Nanobody variants against a PqqD family protein

The target is a PqqD family protein from Pseudomonadota.

Target sequence: MLELSTVVKRSSQQVACNLNDEVALLHLDSALYFGLQGVGAQIWSGLEEPRSVADICNDIVRDFDVAPAECRTDVIKFLASLQEAGLIEAVV

Starting nanobody, numbered sequentially along the chain: ELQLVESGGGLVQAGGSLTVSCAASGFTEDPDLTGWSRQAPGKERELVAGIDPTGPETYADTVKGRFTISRDNAKNTLYLQMNSLKPEDTAMYYCARLDRISIYTVLSIWYWGQGTQVTVSG

Folding the sequences together gives this model.
């Protein structure tokens, strides 16, 4: 389970393409394609460098006027989905 | 490992029928939407048919009455029965899944497989 202190980074096993304000992703091993939009695309774009879950949440709370507790829940679930898909990794 | 694996594509004569299927594995929750999209060479990808758990099945106007979407929940498999096929139905057919991880309805993830080719000659 991802914690607020966990630092995440993009996996090397994906390629990404920006299409307007959306992100299209291909996972090289599974060959699944993924589409992210809105908040999800913004989170992905912010991962050009590794970032902690807490820092990701702080940016979203600032930018989208959401309650911090709701933000943490949704961001953790979203990042867990990306991790399960092999699109991001935790930095040890 | 998450997978969406399409199968059943092939070459078929105009007027013929074909069923494509999509096996999903590794997902722990049901999708908020699942369906089929297609992309012909040089064209944009278009939604062909979809199943929303809270609403009725939907179809693109170009396939209504000819295509039927269905899902076998026990096998975690999505089907598209295509009847009365036309050359313009020639495309790569992709299984599609949407997961909504709602923060005020904006946060979501689309998933697509690699697709299965359907070619209609005639």
């Amino acid at each position: 389970m991802l914690e607020l202190s966990t630092v995440v980074k993009r996996s090397s096993q994906q390629v990404a393409c920006n299409l307007n304000d959306e992100v299209a992703l291909l996972h090289l091993d599974s060959a699944l394609y993924f589409g992210l939009q809105g908040v999800g695309a913004q989170i992905w774009s912010g991962l050009e460098e590794p970032r902690s879950v807490a820092d990701i949440c702080n940016d979203i709370v600032r930018d989208f006027d959401v309650a911090p507790a709701e933000c943490r829940t949704d961001v953790i679930k979203f990042l867990a989905s990306l991790q399960e898909a092999g699109l991001i990794e935790a930095v040890v | 490992e998450l997978q969406l694996v399409e199968s059943g594509g092939g070459l078929v004569q105009a007027g013929g029928s074909l069923t494509v299927s999509c096996a999903a594995s590794g997902f722990t929750e049901d999708p908020d939407l699942t369906g089929w999209s297609r992309q012909a060479p040089g064209k944009e990808r278009e939604l062909v048919a979809g199943i929303d758990p809270t609403g009725p099945e939907t179809y693109a106007d170009t396939v209504k009455g000819r295509f039927t979407i269905s899902r076998d929940n026990a096998k975690n498999t999505l089907y598209l029965q295509m009847n009365s096929l036309k050359p313009e139905d020639t495309a790569m057919y992709y299984c599609a899944r949407l997961d909504r991880i709602s923060i005020y309805t904006v946060l979501s993830i689309w998933y697509w497989g690699q697709g299965t080719q359907v070619t209609v000659s005639g």

Every structure and binding outcome described here is computed, not measured.

1. Does S102→Q give the nanobody a tighter hold on the target? S102, in CDR3, only brushes target D74. Seemingly not: the predicted grip loosens greatly, and the starting design remains the template, the best design so far. The variant has no reliable pose, but the longer glutamine may lack room beside D74.

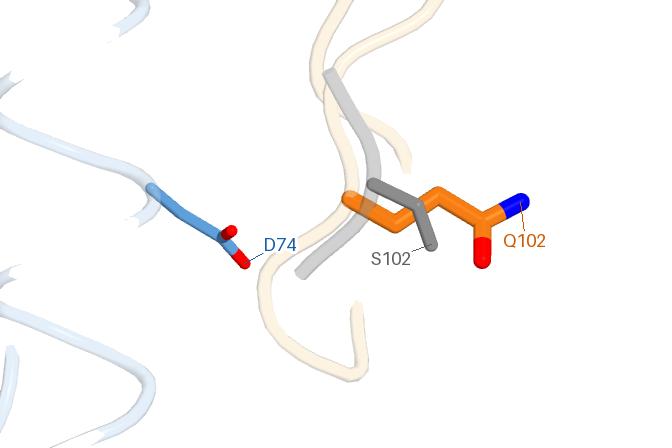
S102→Q beside target D74, with the old side chain gray, the new one orange and target residues blue. Dashes in these pictures mark polar contacts in a single prediction; the description keeps to bonds found in a majority of the models.

2. What do E29→F and V106→T together do to complex formation? E29, in CDR1, has no lasting target contact, while V106, in CDR3, grazes target Q37 and V39. Complex formation is predicted to be strongly disfavoured. No dependable pose emerges, and neither swap can be blamed alone.

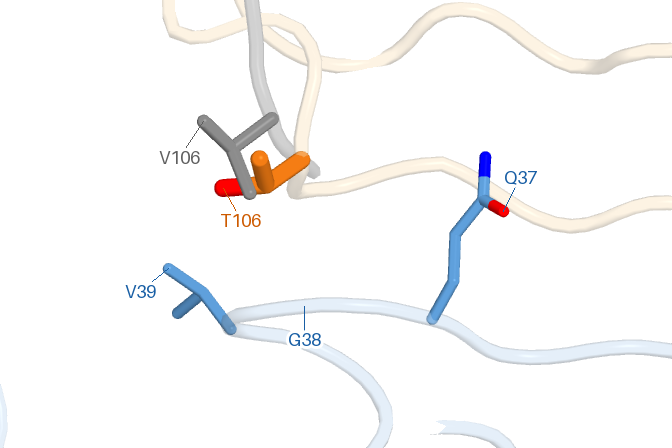
V106→T with target Q37, G38 and V39.

3. Is binding increased, decreased or unchanged by S108→I? This CDR3 serine hydrogen-bonds to target Q37 through both backbone and side chain. Predicted binding is sharply decreased. The variant cannot be placed with confidence; isoleucine lacks the hydroxyl and may be too bulky here.

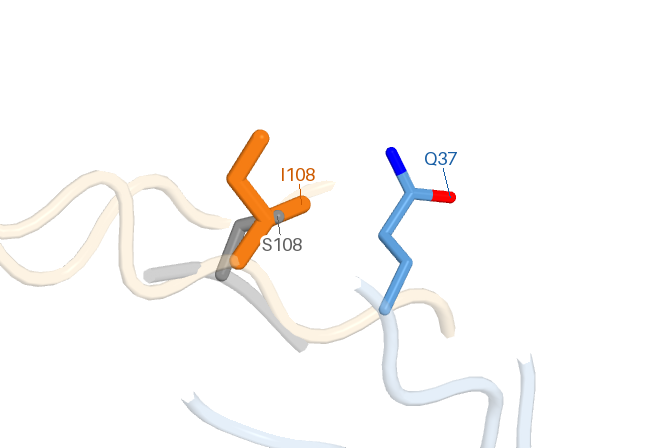
S108→I with target Q37.

4. Does Y104→R improve complementarity at the interface? Y104, in CDR3, rests against target V66. Yes, predicted binding improves, and this variant becomes the template. R104 lies against target E70 and forms salt bridges with E70 and D74. A long, positive side chain probably suits this acidic stretch of helix better than an aromatic ring does.

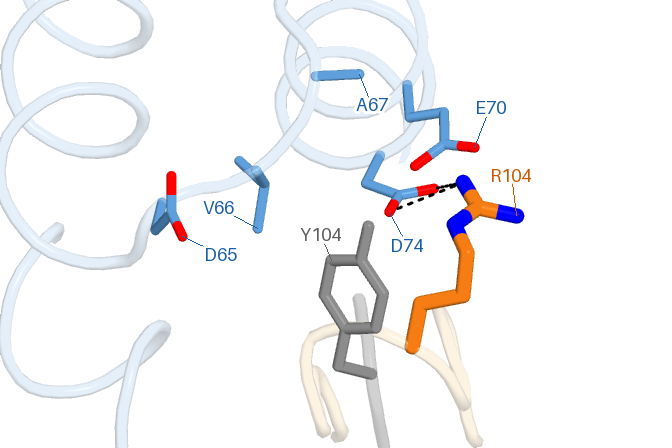
Y104→R with target D65, V66, A67, E70 and D74.

5. How should S108→G compare with the new template? The serine hydrogen-bonds to target Q37. Binding is likely impaired, so serine stays. G108 only skims target G35, L36 and F78, although binder R104 gains a hydrogen bond to the backbone of target D65. Glycine gives up the hydroxyl and may make CDR3 too flexible.

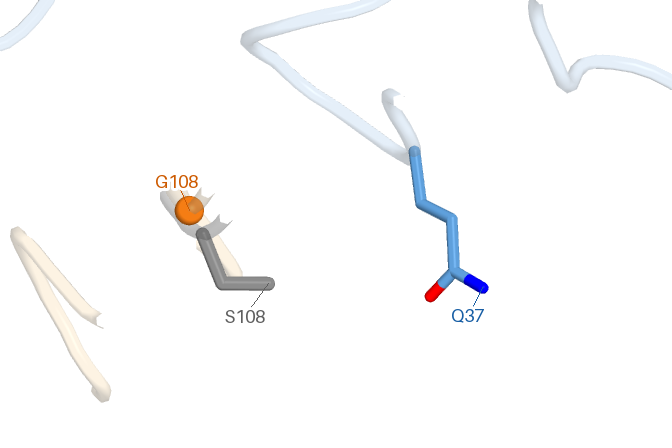
S108→G with target Q37.

6. Is T105→V good or bad news for binding? T105, in CDR3, lightly touches target V39, V66 and D74. Good news: predicted binding rises, and the swap joins R104 in the template. V105 nestles against target V39 and F64. Its neighbour V106 now meets target Q37 and G38 and forms a backbone hydrogen bond with V39, while R104 stops packing against target E70. Replacing a hydroxyl with a methyl plausibly suits this nonpolar patch.

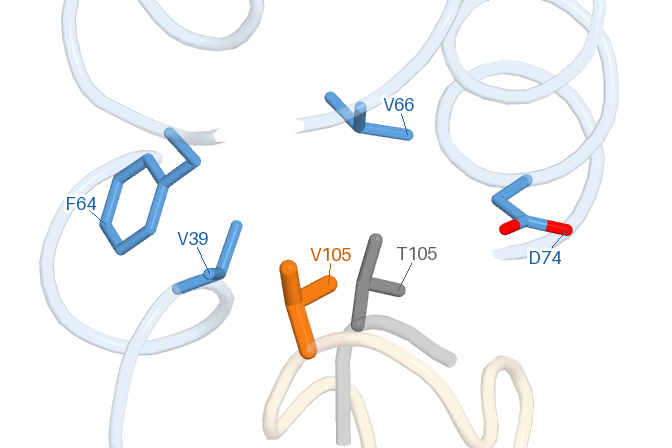
T105→V with target V39, F64, V66 and D74.

7. Does the D99→T variant hold the target more tightly? D99 sits in CDR3 without a persistent target contact. Seemingly not: its modelled grip loosens, and the swap is dropped. T99 makes no steady contact either, so the contacts do not explain the loss.

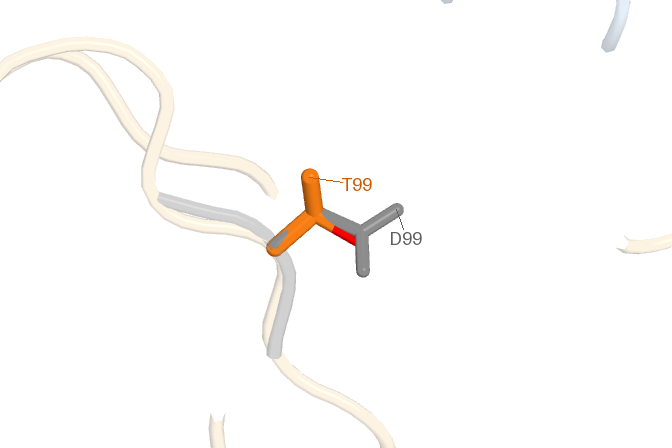
D99→T, with no target residue near enough to draw.

8. How does W110→S affect complex formation? W110, in CDR3, lies against target G35, and their backbones share a hydrogen bond. Complex formation is predicted to be disfavoured. S110 keeps that bond and adds another to the G35 backbone, and binder R104 again packs against target E70. The packing on G35 is gone, however, suggesting that an extra hydrogen bond cannot replace the broad indole ring.

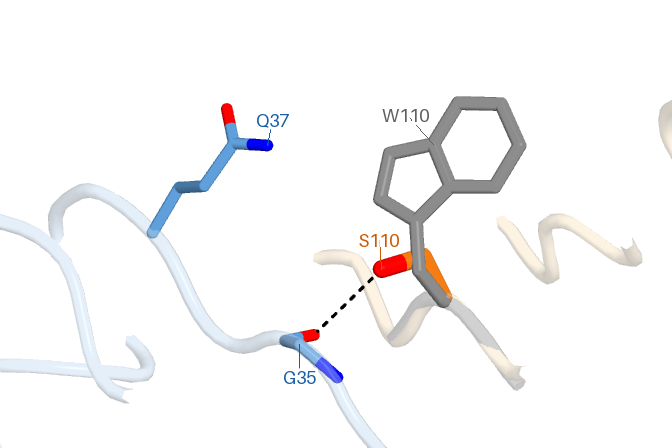
W110→S with target G35 and Q37.

9. Does Y111→R increase binding, decrease it or leave it unchanged? Y111, in CDR3, leans on target F34. Computed binding decreases steeply. There is no trustworthy pose to inspect, but a flexible, charged side chain is probably a poor substitute for contact between two aromatic rings.

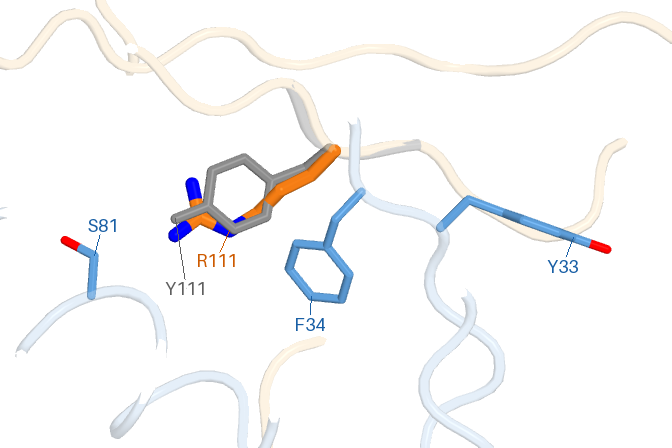
Y111→R with target Y33, F34 and S81.

10. Does W110→Y make the surfaces more complementary? The tryptophan covers target G35 and bonds to it backbone to backbone. No, predicted binding becomes much worse. Y110 keeps both interactions and also reaches target Q37, while binder R104 regains its packing against target E70. These contacts do not account for the drop, though the serine and tyrosine results together suggest a specific preference for tryptophan.

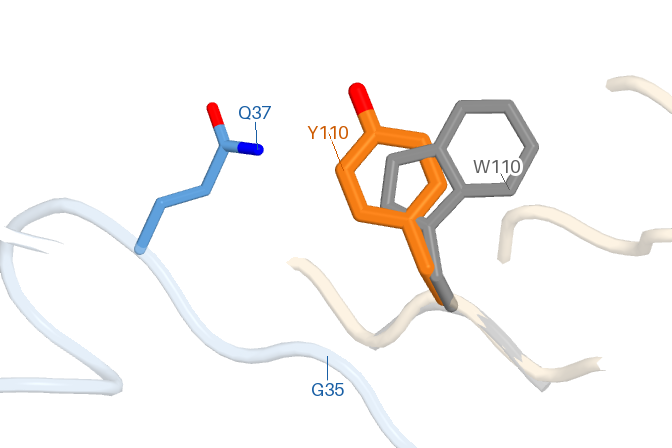
W110→Y with target G35 and Q37.

11. What is expected of G26→M relative to the template? G26, in CDR1, has only a glancing contact with target E84. Binding is likely to be severely impaired. M26 instead grazes target L32, and binder V106 loses its packing against target Q37 and G38. A side chain here may reshape CDR1 or shift how the nanobody sits.

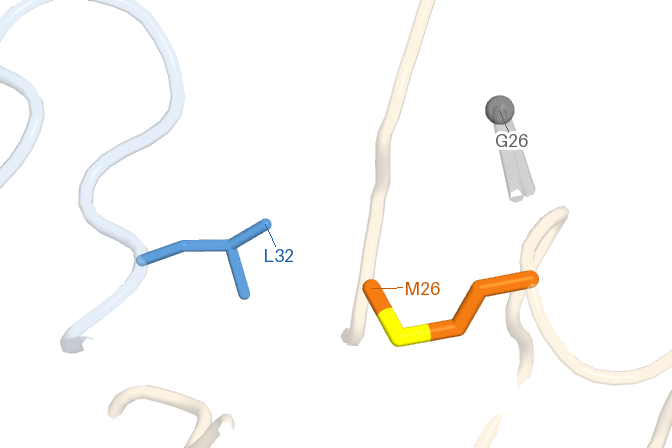
G26→M near target L32, with the old binder laid onto the new pose.

12. Is S108→G good or bad news in the template that now carries V105? Here the serine only brushes target G35, L36, Q37 and F78. Bad news: predicted binding suffers greatly. G108 keeps faint contact with all but Q37. Binder I109 gains packing against target S81 and L82, but binder S102 loses its hydrogen bond and packing with target D74. Both glycine results fit the idea that serine helps hold the loop in shape.

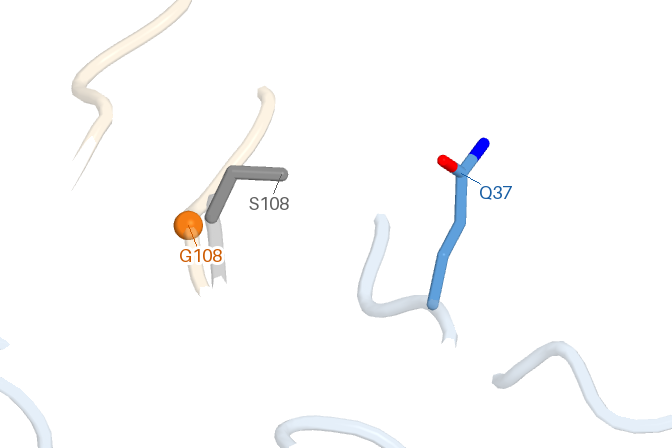
S108→G in the later template, with target Q37.

13. Do R104→K and S108→G together tighten the hold? In the template, R104 hydrogen-bonds to the backbone of target D65, and S108 skims target G35, L36, Q37 and F78. Seemingly not: the predicted grip is far looser. K104 packs against target E70 and forms a salt bridge with it, while the other contact changes repeat those of S108→G alone. That swap is probably enough to explain the loss, leaving lysine's own effect unclear.

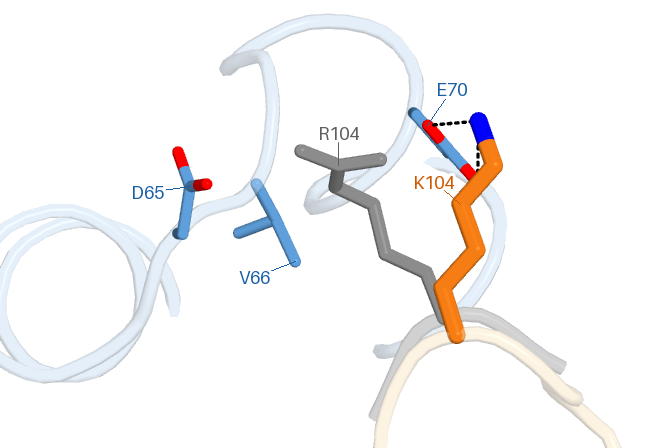
R104→K with target D65, V66 and E70.

14. What does V106→L mean for complex formation? V106 sits against target Q37 and G38 and shares a backbone hydrogen bond with V39. The complex is predicted to be strongly disfavoured. L106 has no lasting target contact, and binder I101 loses its packing against target D74. Binder R104 gains packing with target E70 and a salt bridge with D74, and V105 meets target V66. Leucine may be unable to settle where valine fits.

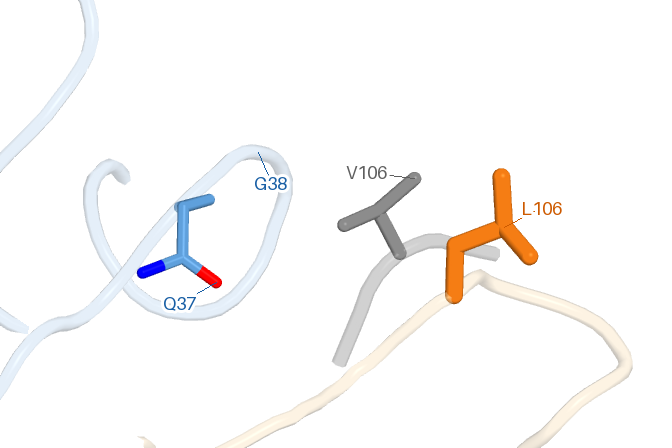
V106→L with target Q37 and G38.

15. Is binding raised, lowered or unchanged by V106→F? The valine again starts against target Q37 and G38, with its backbone bonded to V39. Predicted binding is lowered, so valine stays. F106 loses these contacts, and the surrounding changes match those with leucine, except that no salt bridge to target D74 is gained. Bulk may be unwelcome, but size cannot be the whole story, since phenylalanine costs less than leucine.

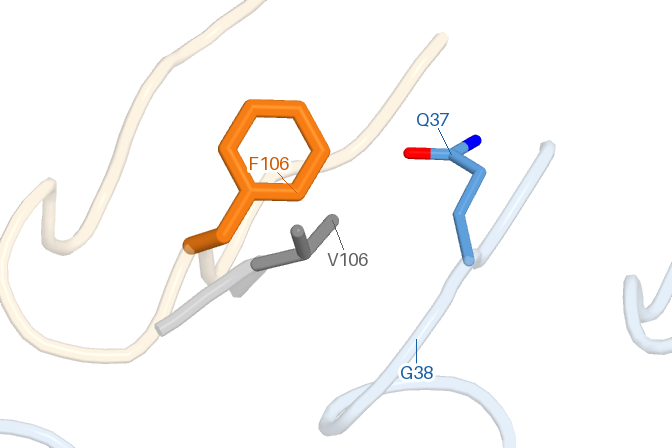
V106→F with target Q37 and G38.

16. Do P56→V and V106→G improve the fit to the target? P56, in CDR2, has no steady contact, whereas V106 engages target Q37, G38 and V39. Yes, predicted binding improves, and both swaps enter the template. V56 makes no lasting contact, and G106 just brushes target Q37 and V39. Binder R104 gains packing with target E70 and a salt bridge with D74, V105 trades target V39 for V66, and I101 loses its packing against target D74. Glycine may let the loop settle with less strain. However, similar shifts accompany the poorer leucine and phenylalanine variants, and neither of these two swaps is tested alone.

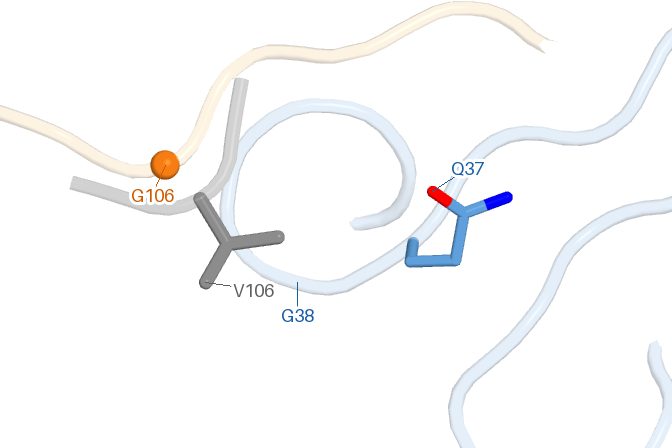
V106→G with target Q37 and G38.

The best design carries P56→V, Y104→R, T105→V and V106→G. It is predicted to bind far better than the start, with a confidently modelled interface.

Final sequence: ELQLVESGGGLVQAGGSLTVSCAASGFTEDPDLTGWSRQAPGKERELVAGIDPTGVETYADTVKGRFTISRDNAKNTLYLQMNSLKPEDTAMYYCARLDRISIRVGLSIWYWGQGTQVTVSG

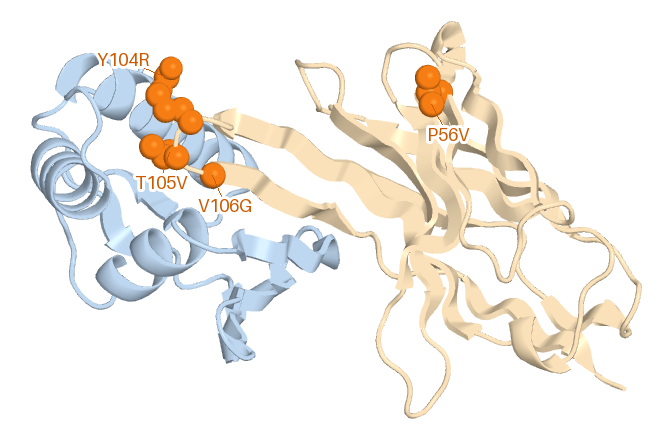
The final complex, with the target pale blue, the binder pale orange and side chains that differ from the start as orange spheres.

The predictions favour a binder that pairs with the target's strand at Y33 to G35 and covers it with aromatic side chains. Binder W110 and framework W112 supply backbone hydrogen bonds and packing, while Y111 lies against target F34. Nonpolar I101, L107 and I109 gather around target F78 on a helix. Framework L2, L4 and Q114 add contacts with target A85, L32 and A31, respectively. Of these binder positions, only 110 and 111 are tested by swaps.

Near the target's acidic E70 and D74, the predictions favour arginine at binder position 104 and a small hydrogen-bonding serine at 102, with nonpolar valine at 105. They also favour keeping S108, and glycine at 106 when paired with V56. They disfavour glutamine at 102, leucine or phenylalanine at 106, glycine or isoleucine at 108, and the replacements tried for W110 and Y111. Binder G26 and D99 also appear worth keeping, even though they make little or no contact with the target.